# Nanobody variants against a Streptomyces peptidoglycan-binding protein

A tryptophan in a loop of the target was the landmark of this site, touched in the starting model by the nanobody's framework and by all three of its binding loops, CDR1, CDR2 and CDR3. The target was a peptidoglycan-binding protein from an unclassified Streptomyces. All structures and binding outcomes described here were computed, with none measured in the laboratory.

Target sequence: MNARKRIALAATTAALGAGIAVGPAVSSFAASTQDATAHAVGVTQAPSSQDTWTCGYYSGHKTLKYGSRGNAVKEAQCLLKYHWKTPKGKRLSVDGKYGPGTTAAVREFQRRVNHNQHAHISVDGVVGPATWKWLRY

Starting nanobody: QVQLQESGGGLVQAGGSLRLSCAASGFTISDYSSGWYRQAPGKEREFVAAIFDDDPTFYADSVKGRFTISRDNAKNTVYLQMNSLKPEDTAVYYCAAKTISIEGMKQYWGQGTQVTVSS

Residues are numbered sequentially along each chain, without an antibody numbering scheme. Each mutant was made from the best design so far and compared with it.

1. D53→Q and F58→I changed the binder's CDR2. D53 had formed a salt bridge with target K85, and F58 had rested against target C55, C78 and Y82. After these mutations, the predicted affinity was far lower. No reliable model of the complex emerged, so the lost charge and the lost ring were both possible causes. The starting design stayed.

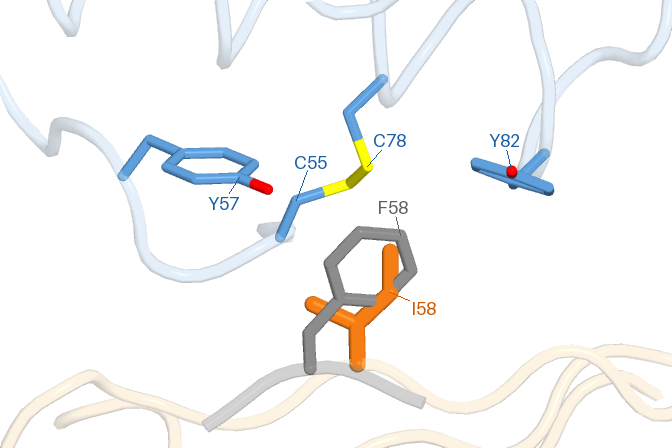
F58→I beside target C55, Y57, C78 and Y82, with the old side chain gray, the new one orange and target residues blue. The close-ups each come from a single predicted structure, whose polar contacts are dashed; the text follows the consensus of the predictions, so the two can differ.

2. K98→R and I100→R placed two arginines in CDR3. K98 had touched target W53, H83, W84 and Y137 and hydrogen-bonded to the backbone of R136 and Y137, while I100 had touched target H83. In the prediction, this variant looked like a far better binder than the start. The nanobody shifted, and R98 bonded to the backbone of target D51 and Y137. R100 stayed against target H83, which gained a hydrogen bond from the backbone of binder T99. Arginine's several hydrogen-bond donors may have helped R98 link two distant parts of the target chain, though neither mutation was tested alone. Both were carried forward.

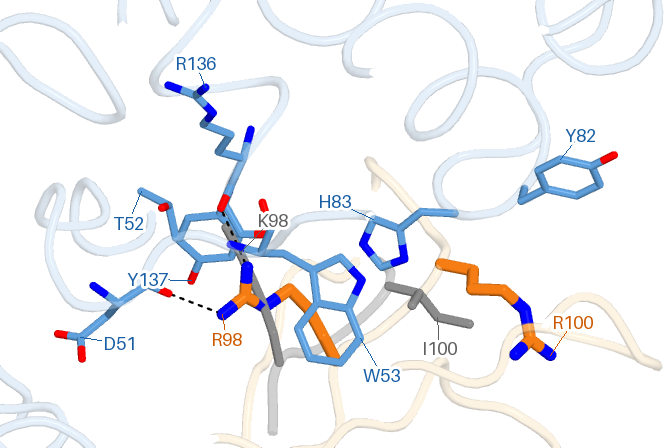
K98→R and I100→R with target D51, W53, H83 and Y137.

3. F52→M in CDR2 came with R98→Y and I102→L in CDR3. F52 had lain against target W53, C55 and Y82, R98 had linked target D51 and Y137, and I102 had nestled among target W84, F109, R112 and V113. The modelled interface was plausibly far less stable, and the binder could not be placed with confidence. Tyrosine was unlikely to reproduce arginine's hydrogen bonds, but any of the three mutations could have contributed.

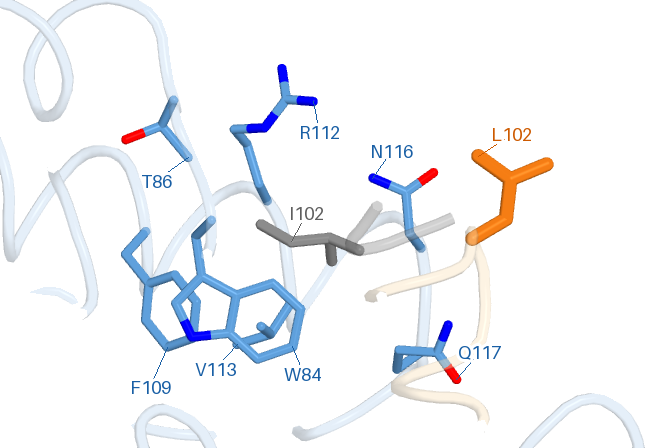
I102→L, overlaid on the earlier pose, among target W84, F109, R112 and V113.

4. This mutant combined D53→I, R100→T and I102→L. D53 had paired with target K85, R100 had touched target H83, and I102 had occupied the target's W84 and F109 patch. Computationally, it bound unfavorably compared with the best design so far. I53 made no lasting contact, T100 still met target H83, and binder T99 lost its backbone bond. L102 kept isoleucine's partners and added target N116, so the lost polar interactions seemed a likelier cause than the leucine.

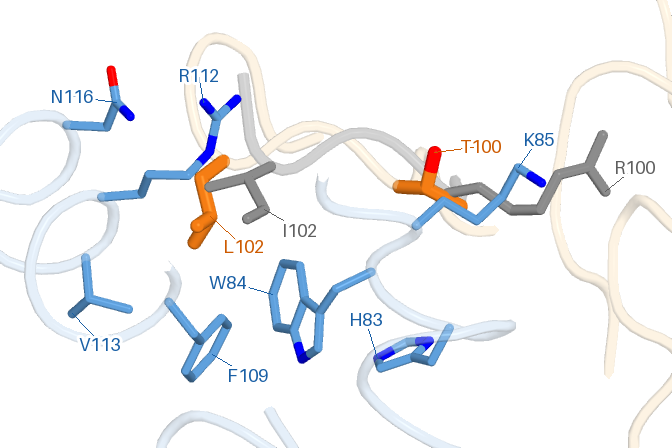
I102→L and R100→T with target H83, W84, F109 and N116.

5. S34→L in CDR1 was paired with F52→L. S34 had only grazed target W53, whereas F52 had contacted target W53, C55 and Y82. Against the best design so far, the pair was predicted to leave the nanobody a poorer binder. L34 remained marginal to the interface, and L52 kept the two aromatic partners but lost target C55. A flat ring probably covered this surface better than a shorter, branched side chain, although an effect of L34 could not be excluded.

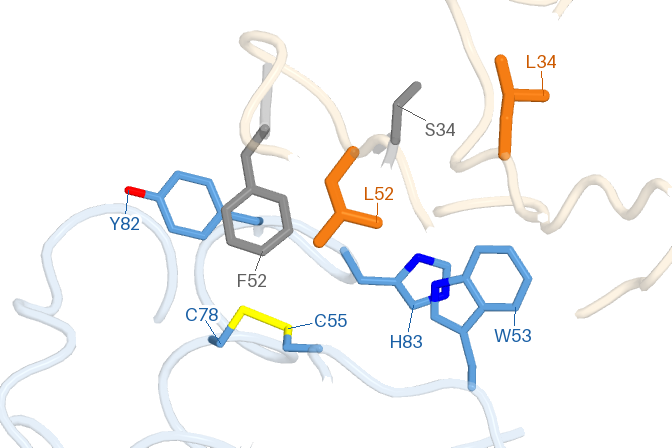
F52→L and S34→L with target W53, C55 and Y82.

6. F58→W enlarged a CDR2 ring that had touched target C55, Y57, C78 and Y82, and R98→I replaced the arginine bonded to target D51 and Y137. After these mutations, the computed affinity was much lower. There was no trustworthy pose to inspect. Isoleucine's side chain could donate no hydrogen bonds, and tryptophan may have been too bulky for its position.

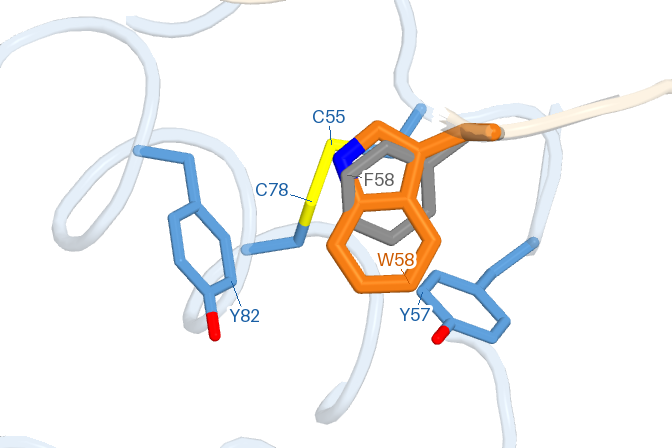
F58→W, overlaid on the earlier pose, beside target C55, Y57, C78 and Y82.

7. S33→P, P56→V and E103→D altered one residue in each CDR. S33 had touched target W53 and hydrogen-bonded to H83, P56 had leaned on target Y82, and E103 had formed a salt bridge with target R112. The variant looked like a much worse binder in the prediction, which left its placement uncertain. Proline lacked serine's hydroxyl and aspartate had less reach than glutamate, but these possible costs could not be separated.

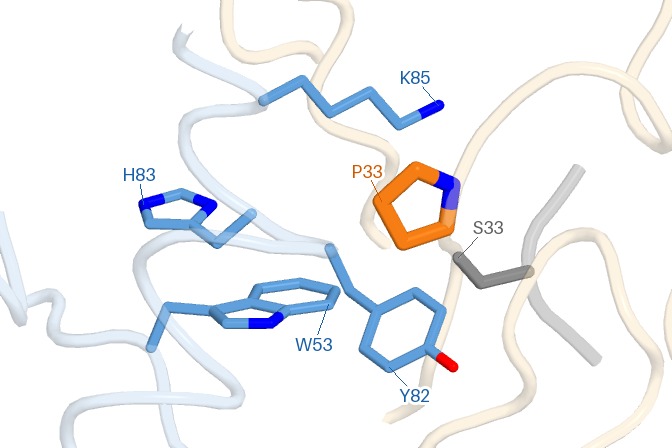
S33→P with target W53, Y82, H83 and K85.

8. F52→L, D53→G and I102→V shortened three side chains, which had respectively met the target around W53, at K85 and at the W84 patch. The modelled interface was plausibly far less stable. L52 again missed target C55, and G53 only brushed target Y82, while V102 kept the same partners. Binder T99 lost its backbone bond, and R100 now lay close to target K85. Removing the aspartate may thus have traded an attraction for repulsion between positive charges.

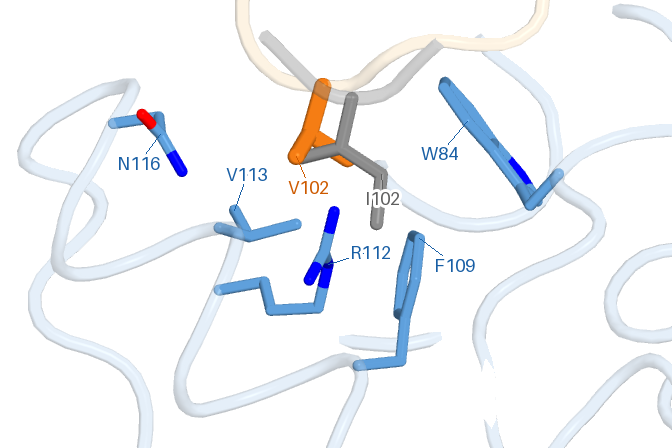
I102→V among target W84, F109, R112 and V113, with the old binder overlaid on the new pose.

9. R98→K, R100→Y and E103→D all fell in CDR3. R98 had bonded to target D51 and Y137, R100 had touched target H83, and E103 had paired with target R112. Computationally, this mutant bound very unfavorably compared with the best design so far. No dependable structure was available to explain why. Keeping the charges at 98 and 103 was evidently not enough to preserve the predicted binding in this combination.

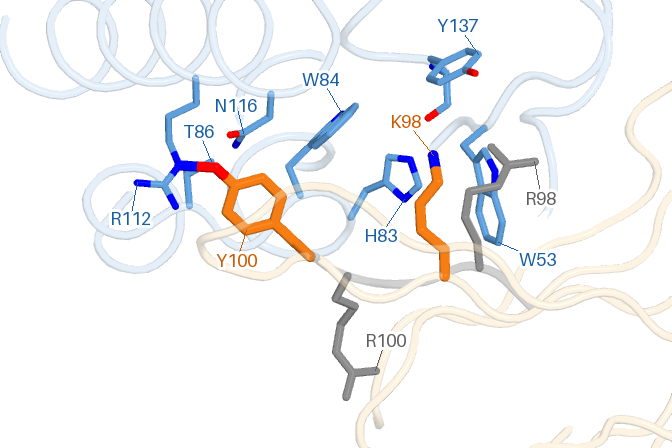
R98→K and R100→Y with target W53, H83, W84 and Y137.

10. R100→I and S101→L made CDR3 more hydrophobic. R100 had rested on target H83, and S101 had skimmed target W84. The pair was predicted to leave the nanobody a far poorer binder. I100 touched target H83 and W84, but L101 found no consistent partner, and binder S33 and T99 both lost their hydrogen bonds to target H83. The added nonpolar surface apparently did not repay the disturbance around that histidine.

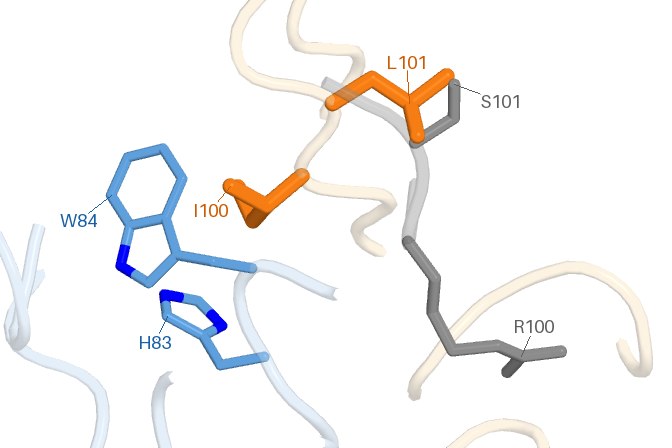
R100→I and S101→L near target H83 and W84, with the old binder overlaid on the new pose.

11. R100→H came with M105→E, also in CDR3. R100 had contacted target H83, and M105 had lain among target W84, Q117, W134 and Y137. After these mutations, the expected affinity was far lower, and the model gave no convincing pose. Placing a carboxylate in a largely aromatic pocket would cost it favorable contact with water, a reasonable explanation, although the histidine may also have mattered.

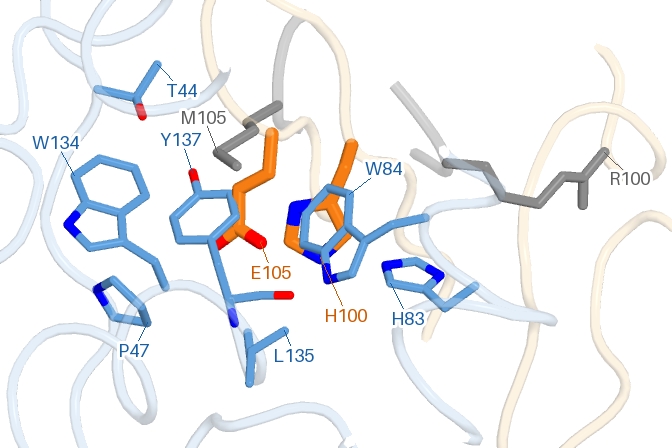
M105→E and R100→H, overlaid on the earlier pose, with target H83, W84, W134 and Y137.

12. D53→Q was combined with Q107→F in CDR3. D53 had paired with target K85, while Q107 had made only glancing contact with target D51 and Y137. The modelled variant looked like a much worse binder than the best design so far. F107 settled against target D51 and W53, but Q53 hardly reached K85, which paired with binder D54 instead. Binder S33 and T99 again lost their bonds to target H83, perhaps outweighing the new packing.

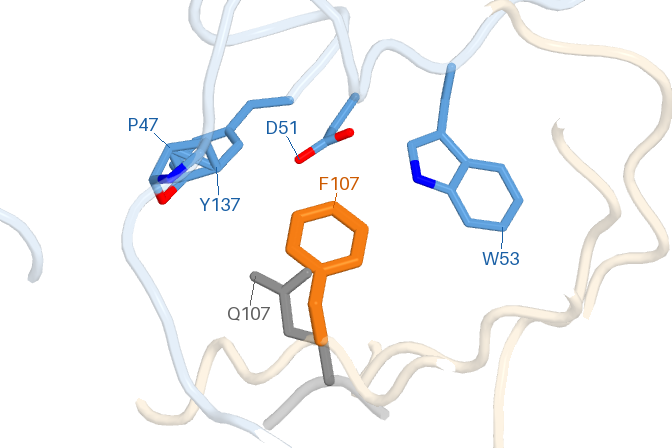
Q107→F near target D51, W53 and Y137, with the old binder overlaid on the new pose.

13. This mutant carried F52→Y, T99→S and R100→W. F52 had touched target W53, C55 and Y82, and T99 and R100 had both engaged target H83. The predicted interface was plausibly much less stable. Y52 hydrogen-bonded to the backbone of target T54, S99 had no regular contact, and W100 lay against target K85. Binder I102 lost target W84 and F109, suggesting that accommodating the larger rings drew CDR3 away from its hydrophobic patch.

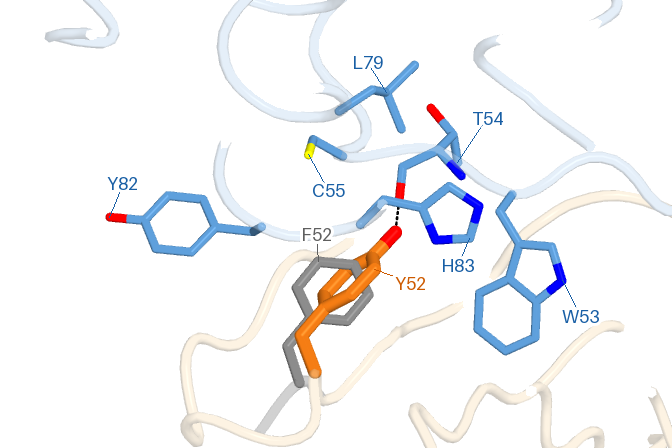
F52→Y with target W53, T54, Y82 and H83, with the old binder overlaid on the new pose.

14. S34→M in CDR1 accompanied P56→V in CDR2. S34 had scarcely reached target W53, and P56 had rested on target Y82. Computationally, this mutant bound favorably compared with the best design so far, and both mutations were kept. The pose moved, but each new residue had the same contact as its predecessor, so the contacts did not explain the gain. The result did suggest that P56→V had not been the main problem in mutant 7.

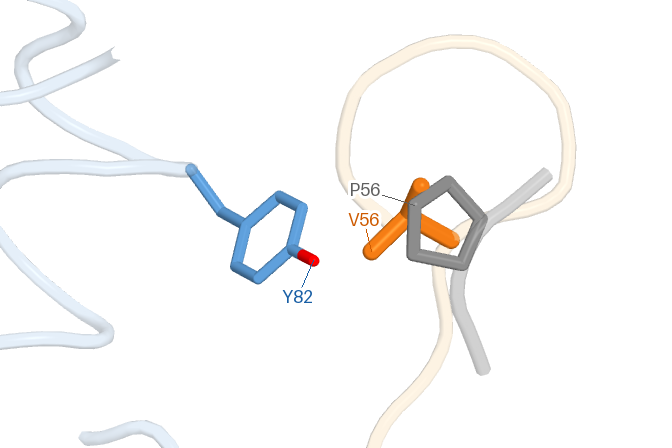
P56→V beside target Y82.

15. D54→E and F58→S in CDR2 were joined by T99→S. D54 had lacked a steady partner, F58 had covered target C55, Y57, C78 and Y82, and T99 had made its backbone bond to target H83. Together they were predicted to leave the nanobody a better binder, and all three were carried forward. E54 reached target Y82, while S58 touched target C55 and hydrogen-bonded to the backbone of T54. Binder D53 gained a backbone-to-backbone bond with target Y82. A smaller residue at 58 may have let CDR2 settle into these bonds. S99 only grazed target W84, so the T99 bond lost in several poorer mutants was dispensable here.

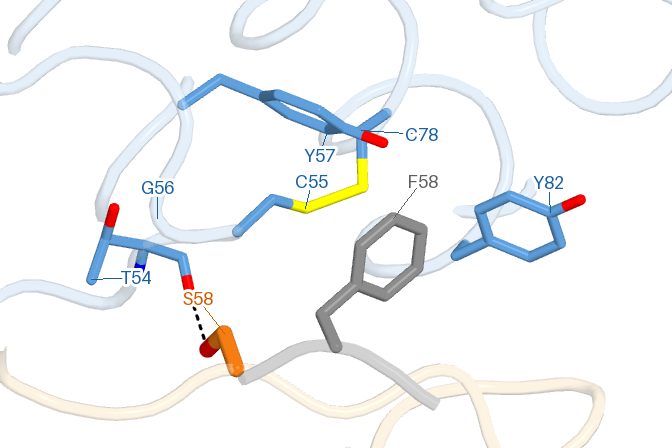
F58→S with target T54, C55, C78 and Y82.

16. S33→N, R100→Y and M105→L were made together. S33 had engaged target W53 and H83, and M105 had filled the aromatic pocket. R100 by now had touched target H83 and K85 and bonded to the backbone of Y82. After these mutations, the predicted affinity was about the same, and they were not kept. N33 added a bond to the backbone of target H83, Y100 retained only target K85, and L105 lost target W134. Gains and losses may have cancelled, or each may have been small.

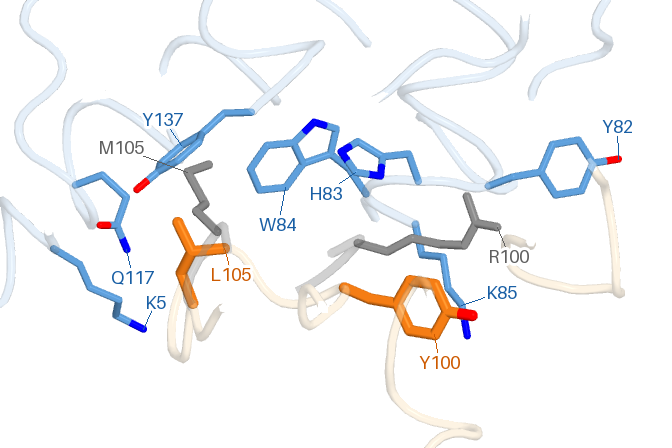
M105→L and R100→Y with target W84, K85, Q117 and Y137.

17. A50→F and F52→L moved an aromatic ring within CDR2. A50 had touched target W53, and F52 had spanned target W53, T54, C55, Y82 and H83. In the prediction, this variant looked like a far worse binder than the best design so far. F50 contacted target W53 and T54, but L52 kept only W53 and Y82, and binder R100 lost its bond to the target backbone. The new ring apparently could not replace the old one, and may have added crowding.

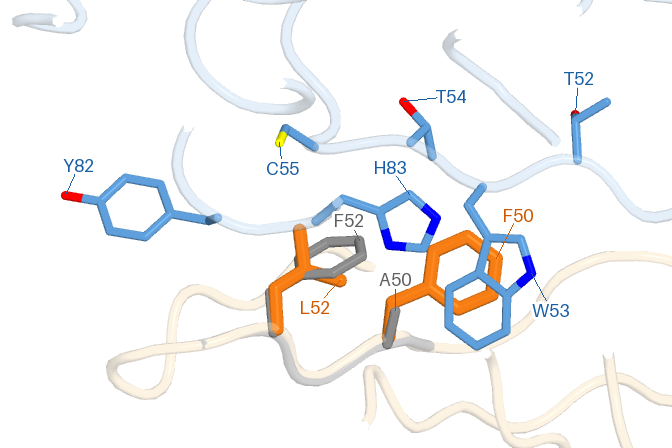
F52→L and A50→F with target W53, T54, C55 and Y82, with the old binder overlaid on the new pose.

The best design overall was mutant 15, predicted to bind far better than the start. It carried S34→M, D54→E, P56→V, F58→S, K98→R, T99→S and I100→R, and its interface was modelled with confidence.

Final nanobody: QVQLQESGGGLVQAGGSLRLSCAASGFTISDYSMGWYRQAPGKEREFVAAIFDEDVTSYADSVKGRFTISRDNAKNTVYLQMNSLKPEDTAVYYCAARSRSIEGMKQYWGQGTQVTVSS

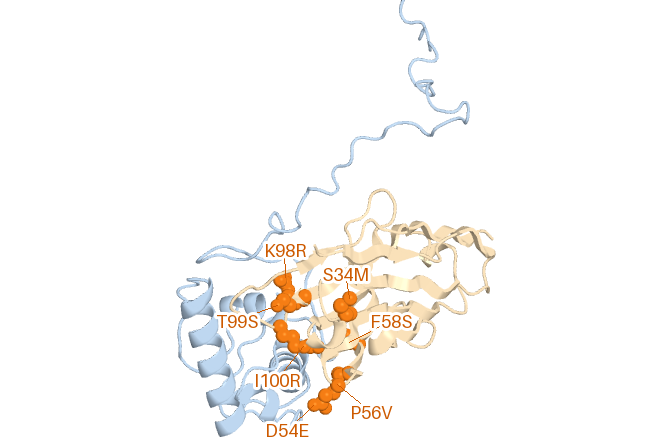
The whole final complex, with the target pale blue, the binder pale orange and side chains that differ from the start as orange spheres.

Every mutant combined several mutations, so the target's preferences at single positions remained inferences. Around target W53, Y82 and H83, the predictions favored a binder with phenylalanine at 52, a small residue at 50 and a hydrogen-bonding serine or asparagine at 33. They favored arginine at 98, reaching the backbone of target Y137, and aspartate at 53, opposite target K85. The best design also had arginine at 100, although tyrosine was tolerated in one combination. Glutamate at 54 and valine at 56 sat against target Y82, and a small polar serine served at 58.

At the target's W84, the predictions favored nonpolar side chains from CDR3, with isoleucine at 102 and methionine, or possibly leucine, at 105. Nearby, binder E103 paired with target R112. They disfavored every combination that replaced binder F52, D53 or R98, as well as those with proline at 33 or a negative charge at 105. Extra hydrophobic bulk at 50, 58, 101 or 107 also appeared only in mutants predicted to bind far worse, even where it made new contacts.